The target is a bacterial ribbon-helix-helix protein of the CopG family.

Target sequence: MAPTSTMTIRLPVDILNRLAELARSTDRSKSYLATKAIEEYVVAQEWQIKAIEEAIREAEAPGAVFHDHADVVARMRRKIAAKKE

Starting nanobody, numbered sequentially along the chain: QVQLVESGGGSVQAGGSLRLSCAASGQTHDISRFGWFRQAPGKEREGVAALGVVFGKTYYADSVKGRFTVSLDNAKNTVYLQMNSLKPEDTALYYCAAVETALGEPLDASSYDYWGQGTQVTVSA

This is the structural model for those sequences.
């Protein structure tokens, strides 16, 4: 069983009420639903960060041919877009 | 317990298309992410595509980006892999996978708990 810890957050009342209704409708707890959303968010963001890091490594690799800043930025943008798809 | 059954495999010439299906049954409401993997003879199983259920985020291996599309039909609990512009190097046994907790790397086989039996895709030159 993976270790767990607690975090307290403050939410706008409207969002909290909507989360509570969703929890009732799905026969789940608010914490369960929040956990699932946070898990997917974190993994998606980490995927994006890795795309940025990979583009930087490619720009700095031996044999890479980038003659100016615009070329480096363009390659990084293409790499990031490819990971987001 | 979740069961996954793949279908739609077959033989096609290079440049062709196939659509794979993965029907999920059992306690599917707790699945957080689906993945497609493939294994060619003599090679390690590799991640091809994945889809997060909460936000619909998709993930693709660089080798298939722009050619393959993963999608989910929630009403049918069925995940699809549309494969276009197929190449001989896409020849492999394709597996559907699922996991309840989507914390691991999306294209890492060790991140998935449930697996189908596989469906063969053969692409001839």
């Amino acid at each position: 069983m993976a270790p767990t810890s607690t975090m307290t957050i403050r939410l706008p009342v409207d969002i909290l009420n909507r989360l509570a209704e969703l929890a009732r409708s799905t026969d789940r707890s608010k914490s369960y639903l929040a956990t699932k959303a946070i898990e997917e968010y974190v993994v998606a963001q980490e995927w994006q960060i890795k795309a940025i890091e990979e583009a930087i490594r490619e720009a700095e690799a031996p044999g890479a041919v980038f003659h100016d800043h615009a070329d480096v930025v363009a390659r990084m943008r293409r790499k990031i877009a490819a990971k987001k798809e | 317990q979740v069961q996954l059954v793949e279908s739609g495999g077959g033989s096609v010439q290079a440049g062709g298309s196939l659509r794979l299906s993965c029907a999920a049954s059992g306690q599917t409401h707790d699945i957080s992410r689906f993945g497609w993997f493939r294994q060619a003879p003599g090679k390690e199983r590799e991640g091809v595509a994945a889809l997060g259920v909460v936000f619909g985020k998709t993930y693709y291996a660089d080798s298939v980006k722009g050619r393959f599309t993963v999608s989910l039909d929630n009403a049918k609990n069925t995940v699809y892999l549309q494969m276009n512009s197929l190449k001989p190097e896409d020849t492999a046994l394709y597996y559907c996978a699922a996991v309840e907790t989507a914390l691991g790397e999306p294209l890492d086989a060790s991140s998935y708990d449930y697996w189908g039996q596989g469906t063969q895709v053969t692409v001839s030159a």

None of these binders was made or tested, so every structure and binding effect described here is a prediction.

The first variant, F55L/L107F, scored above the starting nanobody. In the binder's CDR2 loop, Leu55 lay against the target's Ala37, Glu40 and Tyr41 and made a backbone hydrogen bond to Glu40, just as phenylalanine had. In CDR3, Phe107 took over leucine's contact with target Trp47. Elsewhere, binder His29 and Lys57 gained backbone hydrogen bonds to target Arg28 and Glu40, respectively, while binder Asp30, Ser32 and Val53 lost hydrogen bonds. Leucine may have fitted the helix more comfortably, or an aromatic ring may have suited the tryptophan, but neither change could be credited alone. Both were kept in the parent, the running best on which each new variant was built.

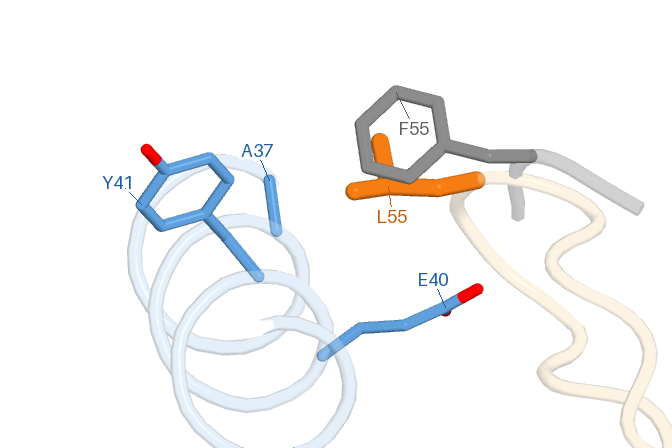
F55L is shown with the old side chain in gray, the new one in orange, and target Ala37, Glu40 and Tyr41 in blue. Here and below, any dashes link polar atoms that lie close in one sampled model; a bond that most other predictions lack is treated as absent in the text.

Y59S was a large predicted loss. The parent's Tyr59, in CDR2, rested on target Ala44 and Trp47, whereas the serine variant could not be placed on the target with confidence. Serine retains a hydroxyl but has no ring, which suggested that tyrosine's broad aromatic surface was what mattered.

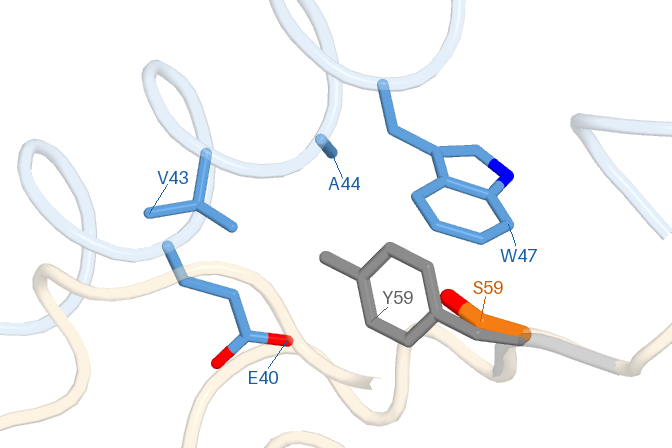
Y59S is laid onto the parent's pose beside target Glu40, Val43, Ala44 and Trp47.

G52F scored far below the parent. The binder's Gly52, also in CDR2, only grazed target Glu40, and with phenylalanine there no reliable complex emerged. Glycine takes up little room and permits unusual backbone angles, so a bulky replacement may have crowded or reshaped the loop.

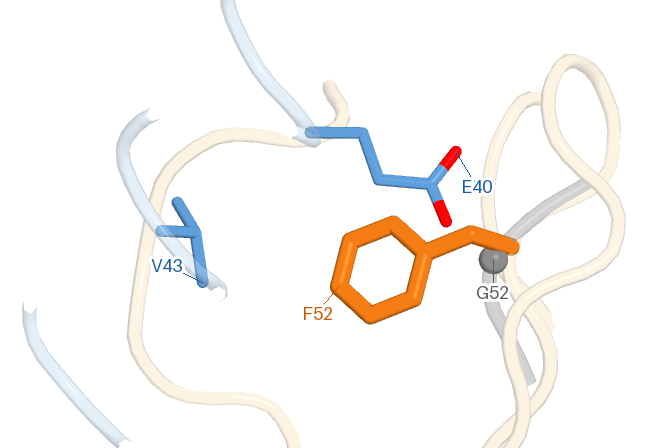
G52F is shown near target Glu40 and Val43.

V53T was computed to be favorable and was carried forward. At this CDR2 position, valine and threonine alike made only marginal contact with target Glu40. Farther away, the binder's framework residue Asp62 gained a salt bridge to target Lys79, and its His29 stopped packing against target Arg28. Threonine has much the same shape as valine with added polarity, but the local contacts did not explain the gain.

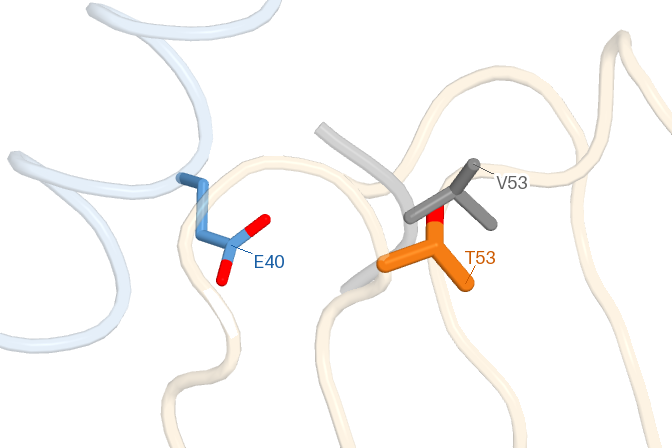
V53T appears next to target Glu40.

L55W was expected to hurt. Tryptophan preserved the backbone hydrogen bond to target Glu40 and still leaned on Glu40 and Tyr41, but it gave up leucine's contact with Ala37. Binder Lys57 also lost its packing against target Glu40, and binder Asp62 its bridge to target Lys79, although some contacts formed elsewhere. The large indole ring probably sat less well on this stretch of helix.

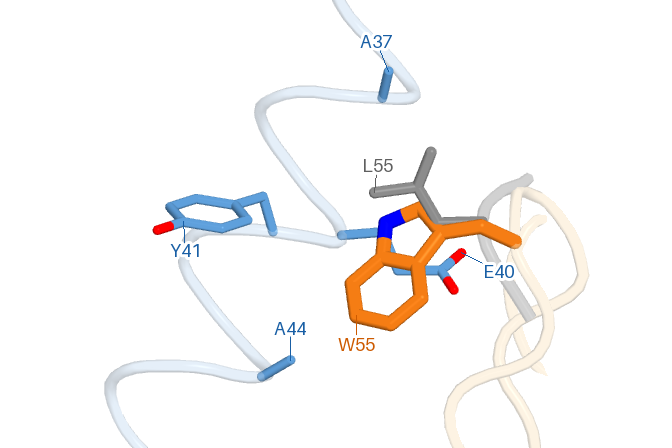
L55W is drawn with target Ala37, Glu40, Tyr41 and Ala44.

With L55I, the variant scored below the parent. Isoleucine touched the same target residues as leucine, Ala37, Glu40 and Tyr41, and kept the backbone hydrogen bond. The binder again lost the Lys57 packing and the Asp62 bridge, while its His29 and Asp30 gained contacts. Isoleucine branches closer to the backbone than leucine does, so the site may have been sensitive to shape even at equal size.

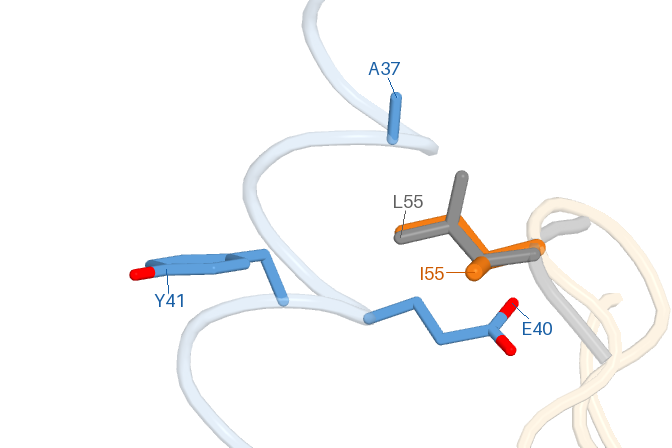
L55I sits beside target Ala37, Glu40 and Tyr41.

Y59R was computed to be strongly unfavorable. Where the binder's tyrosine had covered target Ala44 and Trp47, arginine left the model without a dependable binding arrangement. Arginine can stack on tryptophan, but a flexible, charged chain was apparently a poor substitute for a ring on this nonpolar patch.

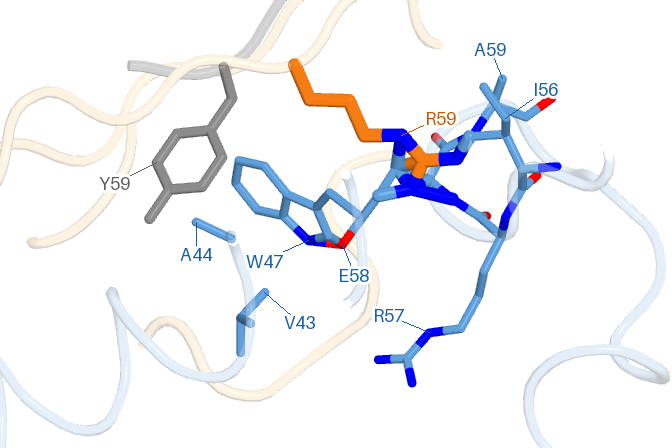
Y59R is shown with target Val43, Ala44, Trp47 and the stretch from Ile56 to Ala59.

L55Q brought a predicted loss. Glutamine made a new hydrogen bond to the backbone of target Ala37 and stayed in contact with Glu40, but leucine's packing against Ala37 and Tyr41 disappeared. Binder Lys57 also ceased to pack against target Glu40. The added polar bond seemingly did not repay the lost nonpolar contact.

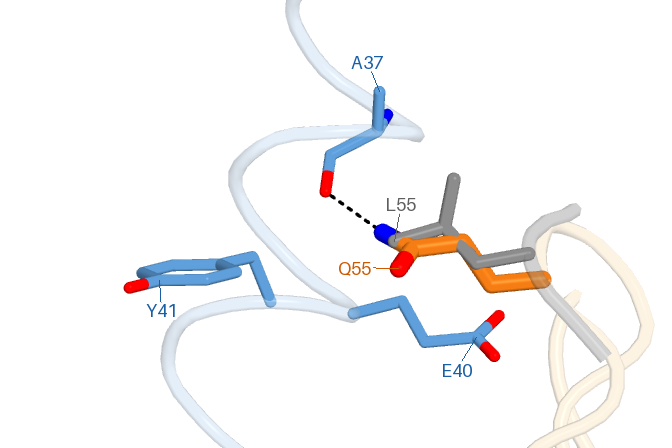
L55Q is pictured against target Ala37, Glu40 and Tyr41.

The V54L variant scored below the parent. Like valine, leucine at this CDR2 position lay against target Lys36 and Ala37 and bonded through its backbone to Glu40. Binder His29 regained its packing against target Arg28, but the binder's Lys57 packing and Asp62 bridge were lost. The longer side chain reached no new partner and may have nudged the loop, though its own contacts offered no clear explanation.

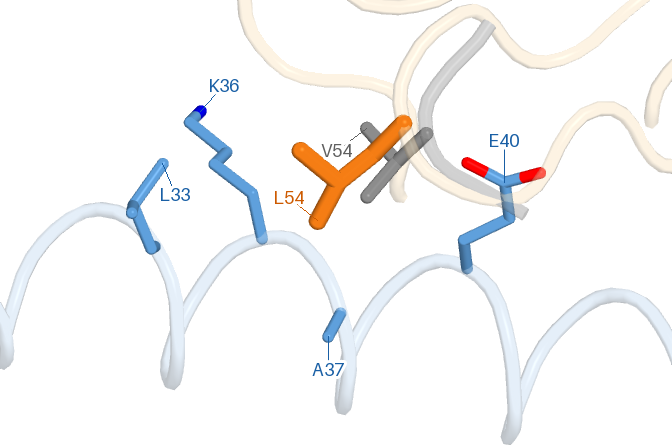
V54L appears among target Leu33, Lys36, Ala37 and Glu40.

L55K was expected to hurt badly. The parent's leucine had fitted against target Ala37, Glu40 and Tyr41, but no trustworthy placement was found with lysine. A positive charge might look attractive beside a glutamate. Here that glutamate already accepted hydrogen bonds from the binder's backbone, and the side chain's role was probably nonpolar packing.

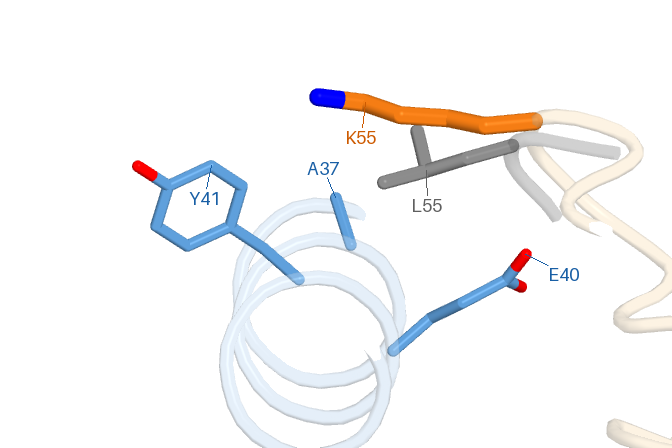
L55K is overlaid on the parent's pose near target Ala37, Glu40 and Tyr41.

For Y59E, the result was a large predicted loss. Replacing the ring that met target Ala44 and Trp47 with glutamate left the binder's position uncertain. Since small polar, positive and negative replacements had all fared poorly, the missing ring was a likelier cause than any particular charge.

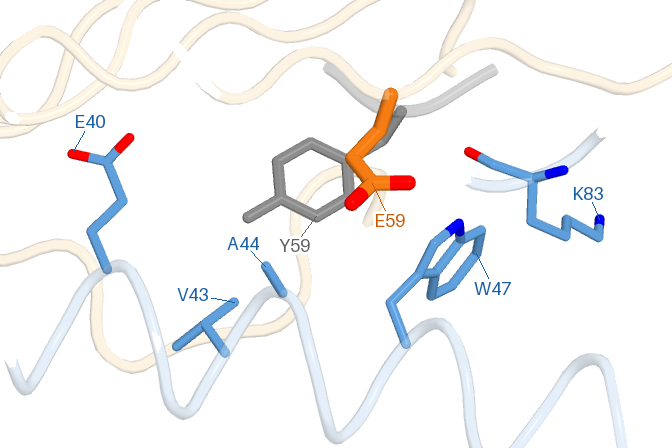
Y59E is drawn with target Glu40, Val43, Ala44, Trp47 and Lys83.

R33Y was computed to be unfavorable. The binder's Arg33, in CDR1, had only brushed target Val43, whereas tyrosine settled against both Glu40 and Val43. Binder Asp30 and Ser32 regained hydrogen bonds, Ala102 replaced Leu103 against target Glu39, and binder Lys57 lost its packing on target Glu40. Accommodating the ring may have disturbed the neighboring loops, and the new contacts did not add up to a better prediction.

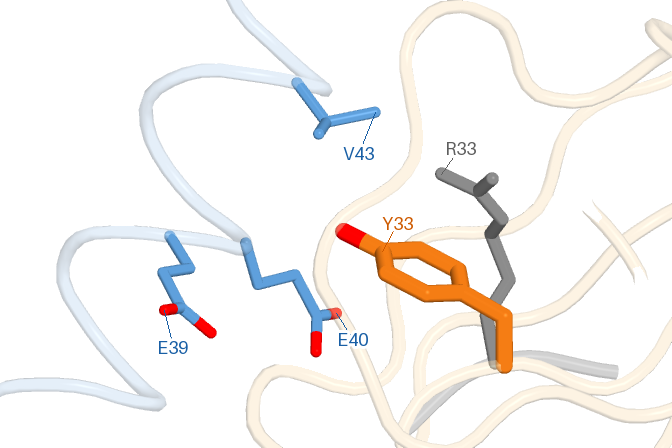
R33Y is shown beside target Glu39, Glu40 and Val43.

H29N/P106T scored far below the parent. Binder His29, in CDR1, had made scant contact with target Arg28, while Pro106, in CDR3, had nestled against target Val43 and Trp47. The variant yielded no convincing complex. Losing proline's rigidity and nonpolar contact was a plausible cause, but the two changes were not tried separately.

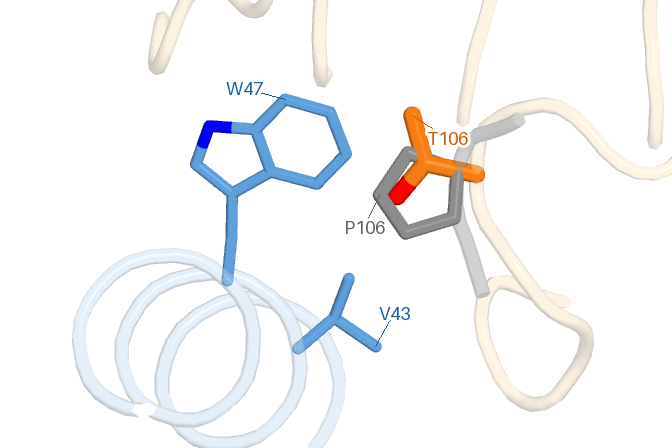
P106T appears with target Val43 and Trp47.

A large predicted loss followed from L55R. Leucine's fit against target Ala37, Glu40 and Tyr41 gave way to a model too uncertain to interpret. Together with the lysine result, this suggested that the site tolerated long, positively charged side chains poorly despite the nearby acid.

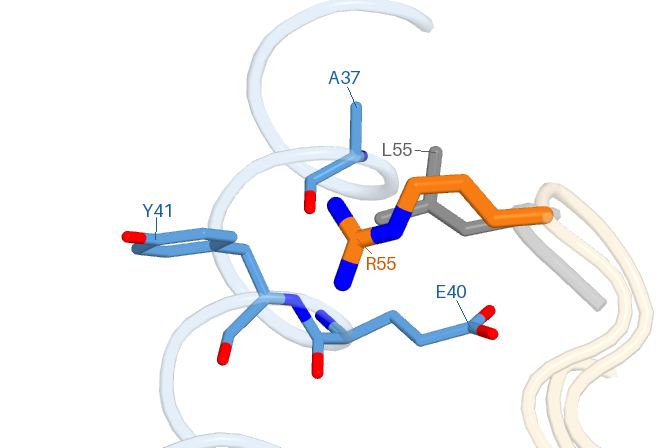
L55R is placed on the parent's pose alongside target Ala37, Glu40 and Tyr41.

K57S was expected to help, and this variant became the parent. In CDR2, Lys57 had stretched across target Glu40 and Ala44 while bonding to Glu40 through its backbone. Serine let go of Ala44, kept the Glu40 contacts and added a side-chain hydrogen bond to that same glutamate. A short hydroxyl donor probably suited the carboxylate's position better than a long lysine did. Binder Asp30 also recovered its bond to target Tyr32. The gain came despite lost links from binder Thr58 to target Glu85 and from binder Asp62 to target Lys79.

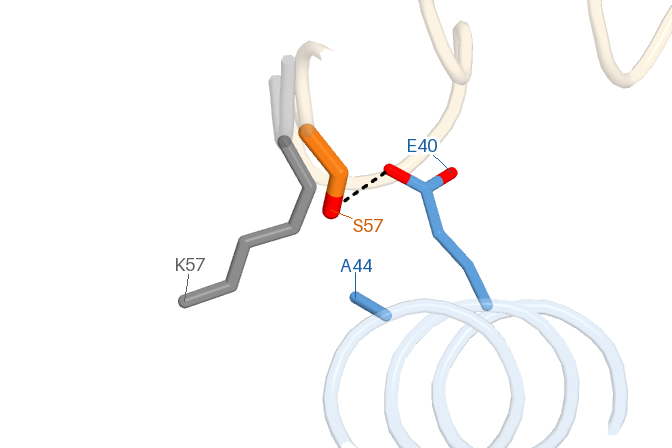
K57S is shown next to target Glu40 and Ala44.

S57V/L103D scored below this parent. Binder Val57 reached target Ala44 and kept the backbone bond to Glu40, but it could not supply serine's side-chain hydrogen bond. In CDR3, Leu103 had rested on target Glu39, whereas Asp103 merely skimmed target Val43. Either removing the hydroxyl or bringing a negative charge toward an acidic part of the helix could have been responsible.

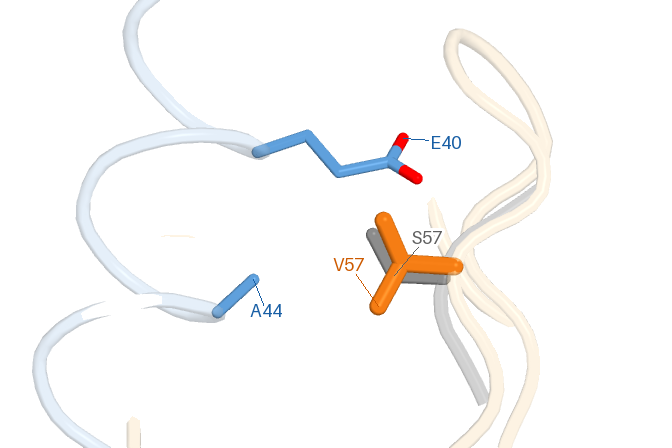
S57V is pictured with target Glu40 and Ala44.

Y59N was computed to be highly unfavorable. Asparagine still touched target Trp47 but no longer reached Ala44, and binder Asp30 lost its hydrogen bond to target Tyr32. This supported the inference that the position needed a side chain broad and nonpolar enough to span the patch, as tyrosine did.

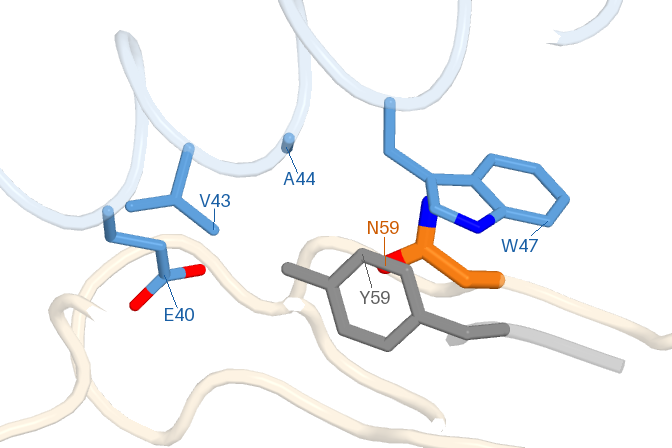
Y59N sits near target Glu40, Val43, Ala44 and Trp47.

V54H gave a predicted gain and was kept. Histidine retained valine's packing against target Lys36 and its backbone hydrogen bond to Glu40, but dropped the contact with Ala37. The bond from binder Asp30 to target Tyr32 also went. These contacts did not account for the improvement. Given that leucine had scored below valine, a flat, polar ring may have suited the charged surroundings better than extra aliphatic bulk.

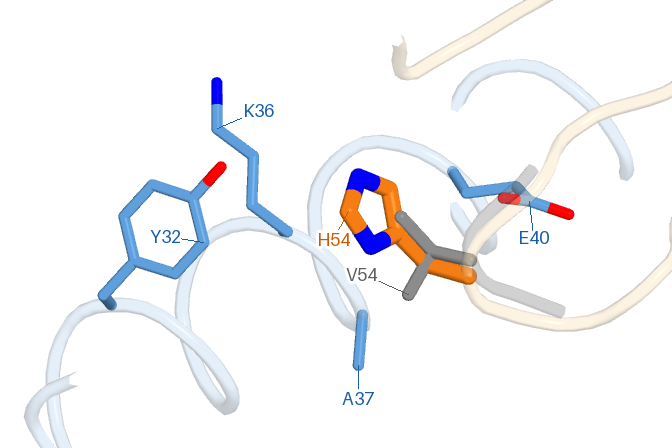
V54H is drawn among target Tyr32, Lys36, Ala37 and Glu40.

L55Q, now made in the parent carrying Ser57 and His54, was again computed to be unfavorable. As before, glutamine bonded to the backbone of target Ala37 and held on to Glu40 while giving up packing against Ala37 and Tyr41. No contacts shifted elsewhere this time, which strengthened the case that leucine's nonpolar fit made the difference.

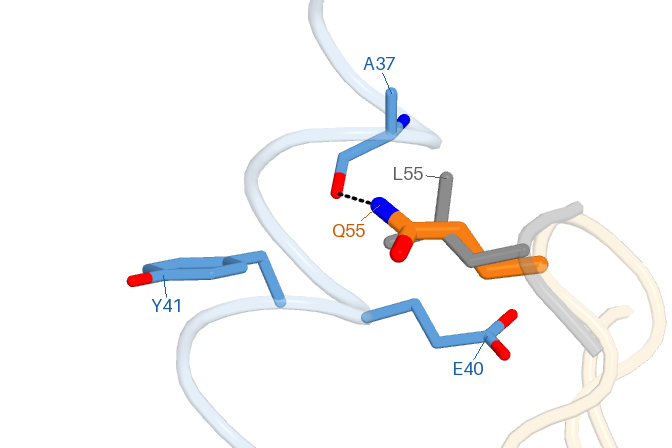
L55Q is shown facing target Ala37, Glu40 and Tyr41.

The best design overall carried V53T/V54H/F55L/K57S/L107F. It scored far above the starting nanobody, and its interface was predicted with confidence.

Final sequence: QVQLVESGGGSVQAGGSLRLSCAASGQTHDISRFGWFRQAPGKEREGVAALGTHLGSTYYADSVKGRFTVSLDNAKNTVYLQMNSLKPEDTALYYCAAVETALGEPFDASSYDYWGQGTQVTVSA

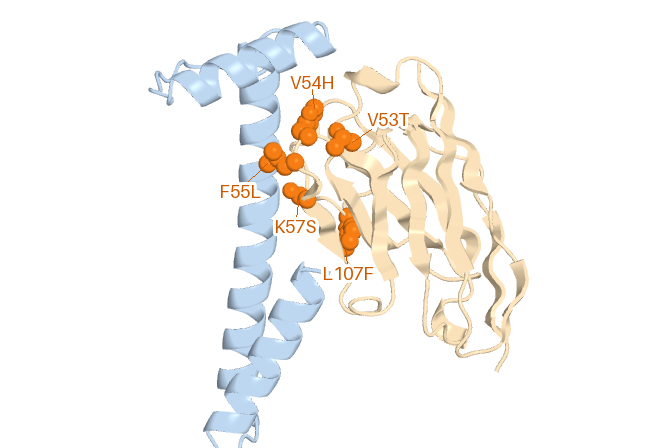
The whole final complex is shown with the target in pale blue, the binder in pale orange, and the side chains that differ from the start as orange spheres.

The predictions favored a binder that gripped the target helix from Lys36 to Trp47 with both polar and nonpolar contacts. Target Glu40 was the polar center, accepting backbone hydrogen bonds from binder His54, Leu55, Gly56 and Ser57. Within that loop, the preferred side chains were a small hydroxyl donor at 57, histidine at 54, threonine at 53, and leucine at 55 against target Ala37 and Tyr41. The target's nonpolar patch of Val43, Ala44 and Trp47 was covered by binder Tyr59, Pro106 and Phe107. The evidence was strongest for the aromatic ring at 59, since the other two positions were changed only in pairs. Around this core, binder Leu103 met target Glu39, and binder Asp30, Asp62 and Glu105 formed salt bridges with target Arg28, Lys79 and Lys50, respectively, though none of these was probed alone.

The predictions ran most strongly against replacing binder Tyr59 with small polar or charged residues, putting a positive charge at 55, placing a bulky ring at Gly52, and combining H29N with P106T. They also disfavored a larger, differently branched or polar residue at 55, leucine at 54 and tyrosine at 33. Added contacts at the edges were a poor guide, and the favored designs kept both the hydrogen bonding to target Glu40 and the close nonpolar packing beside it.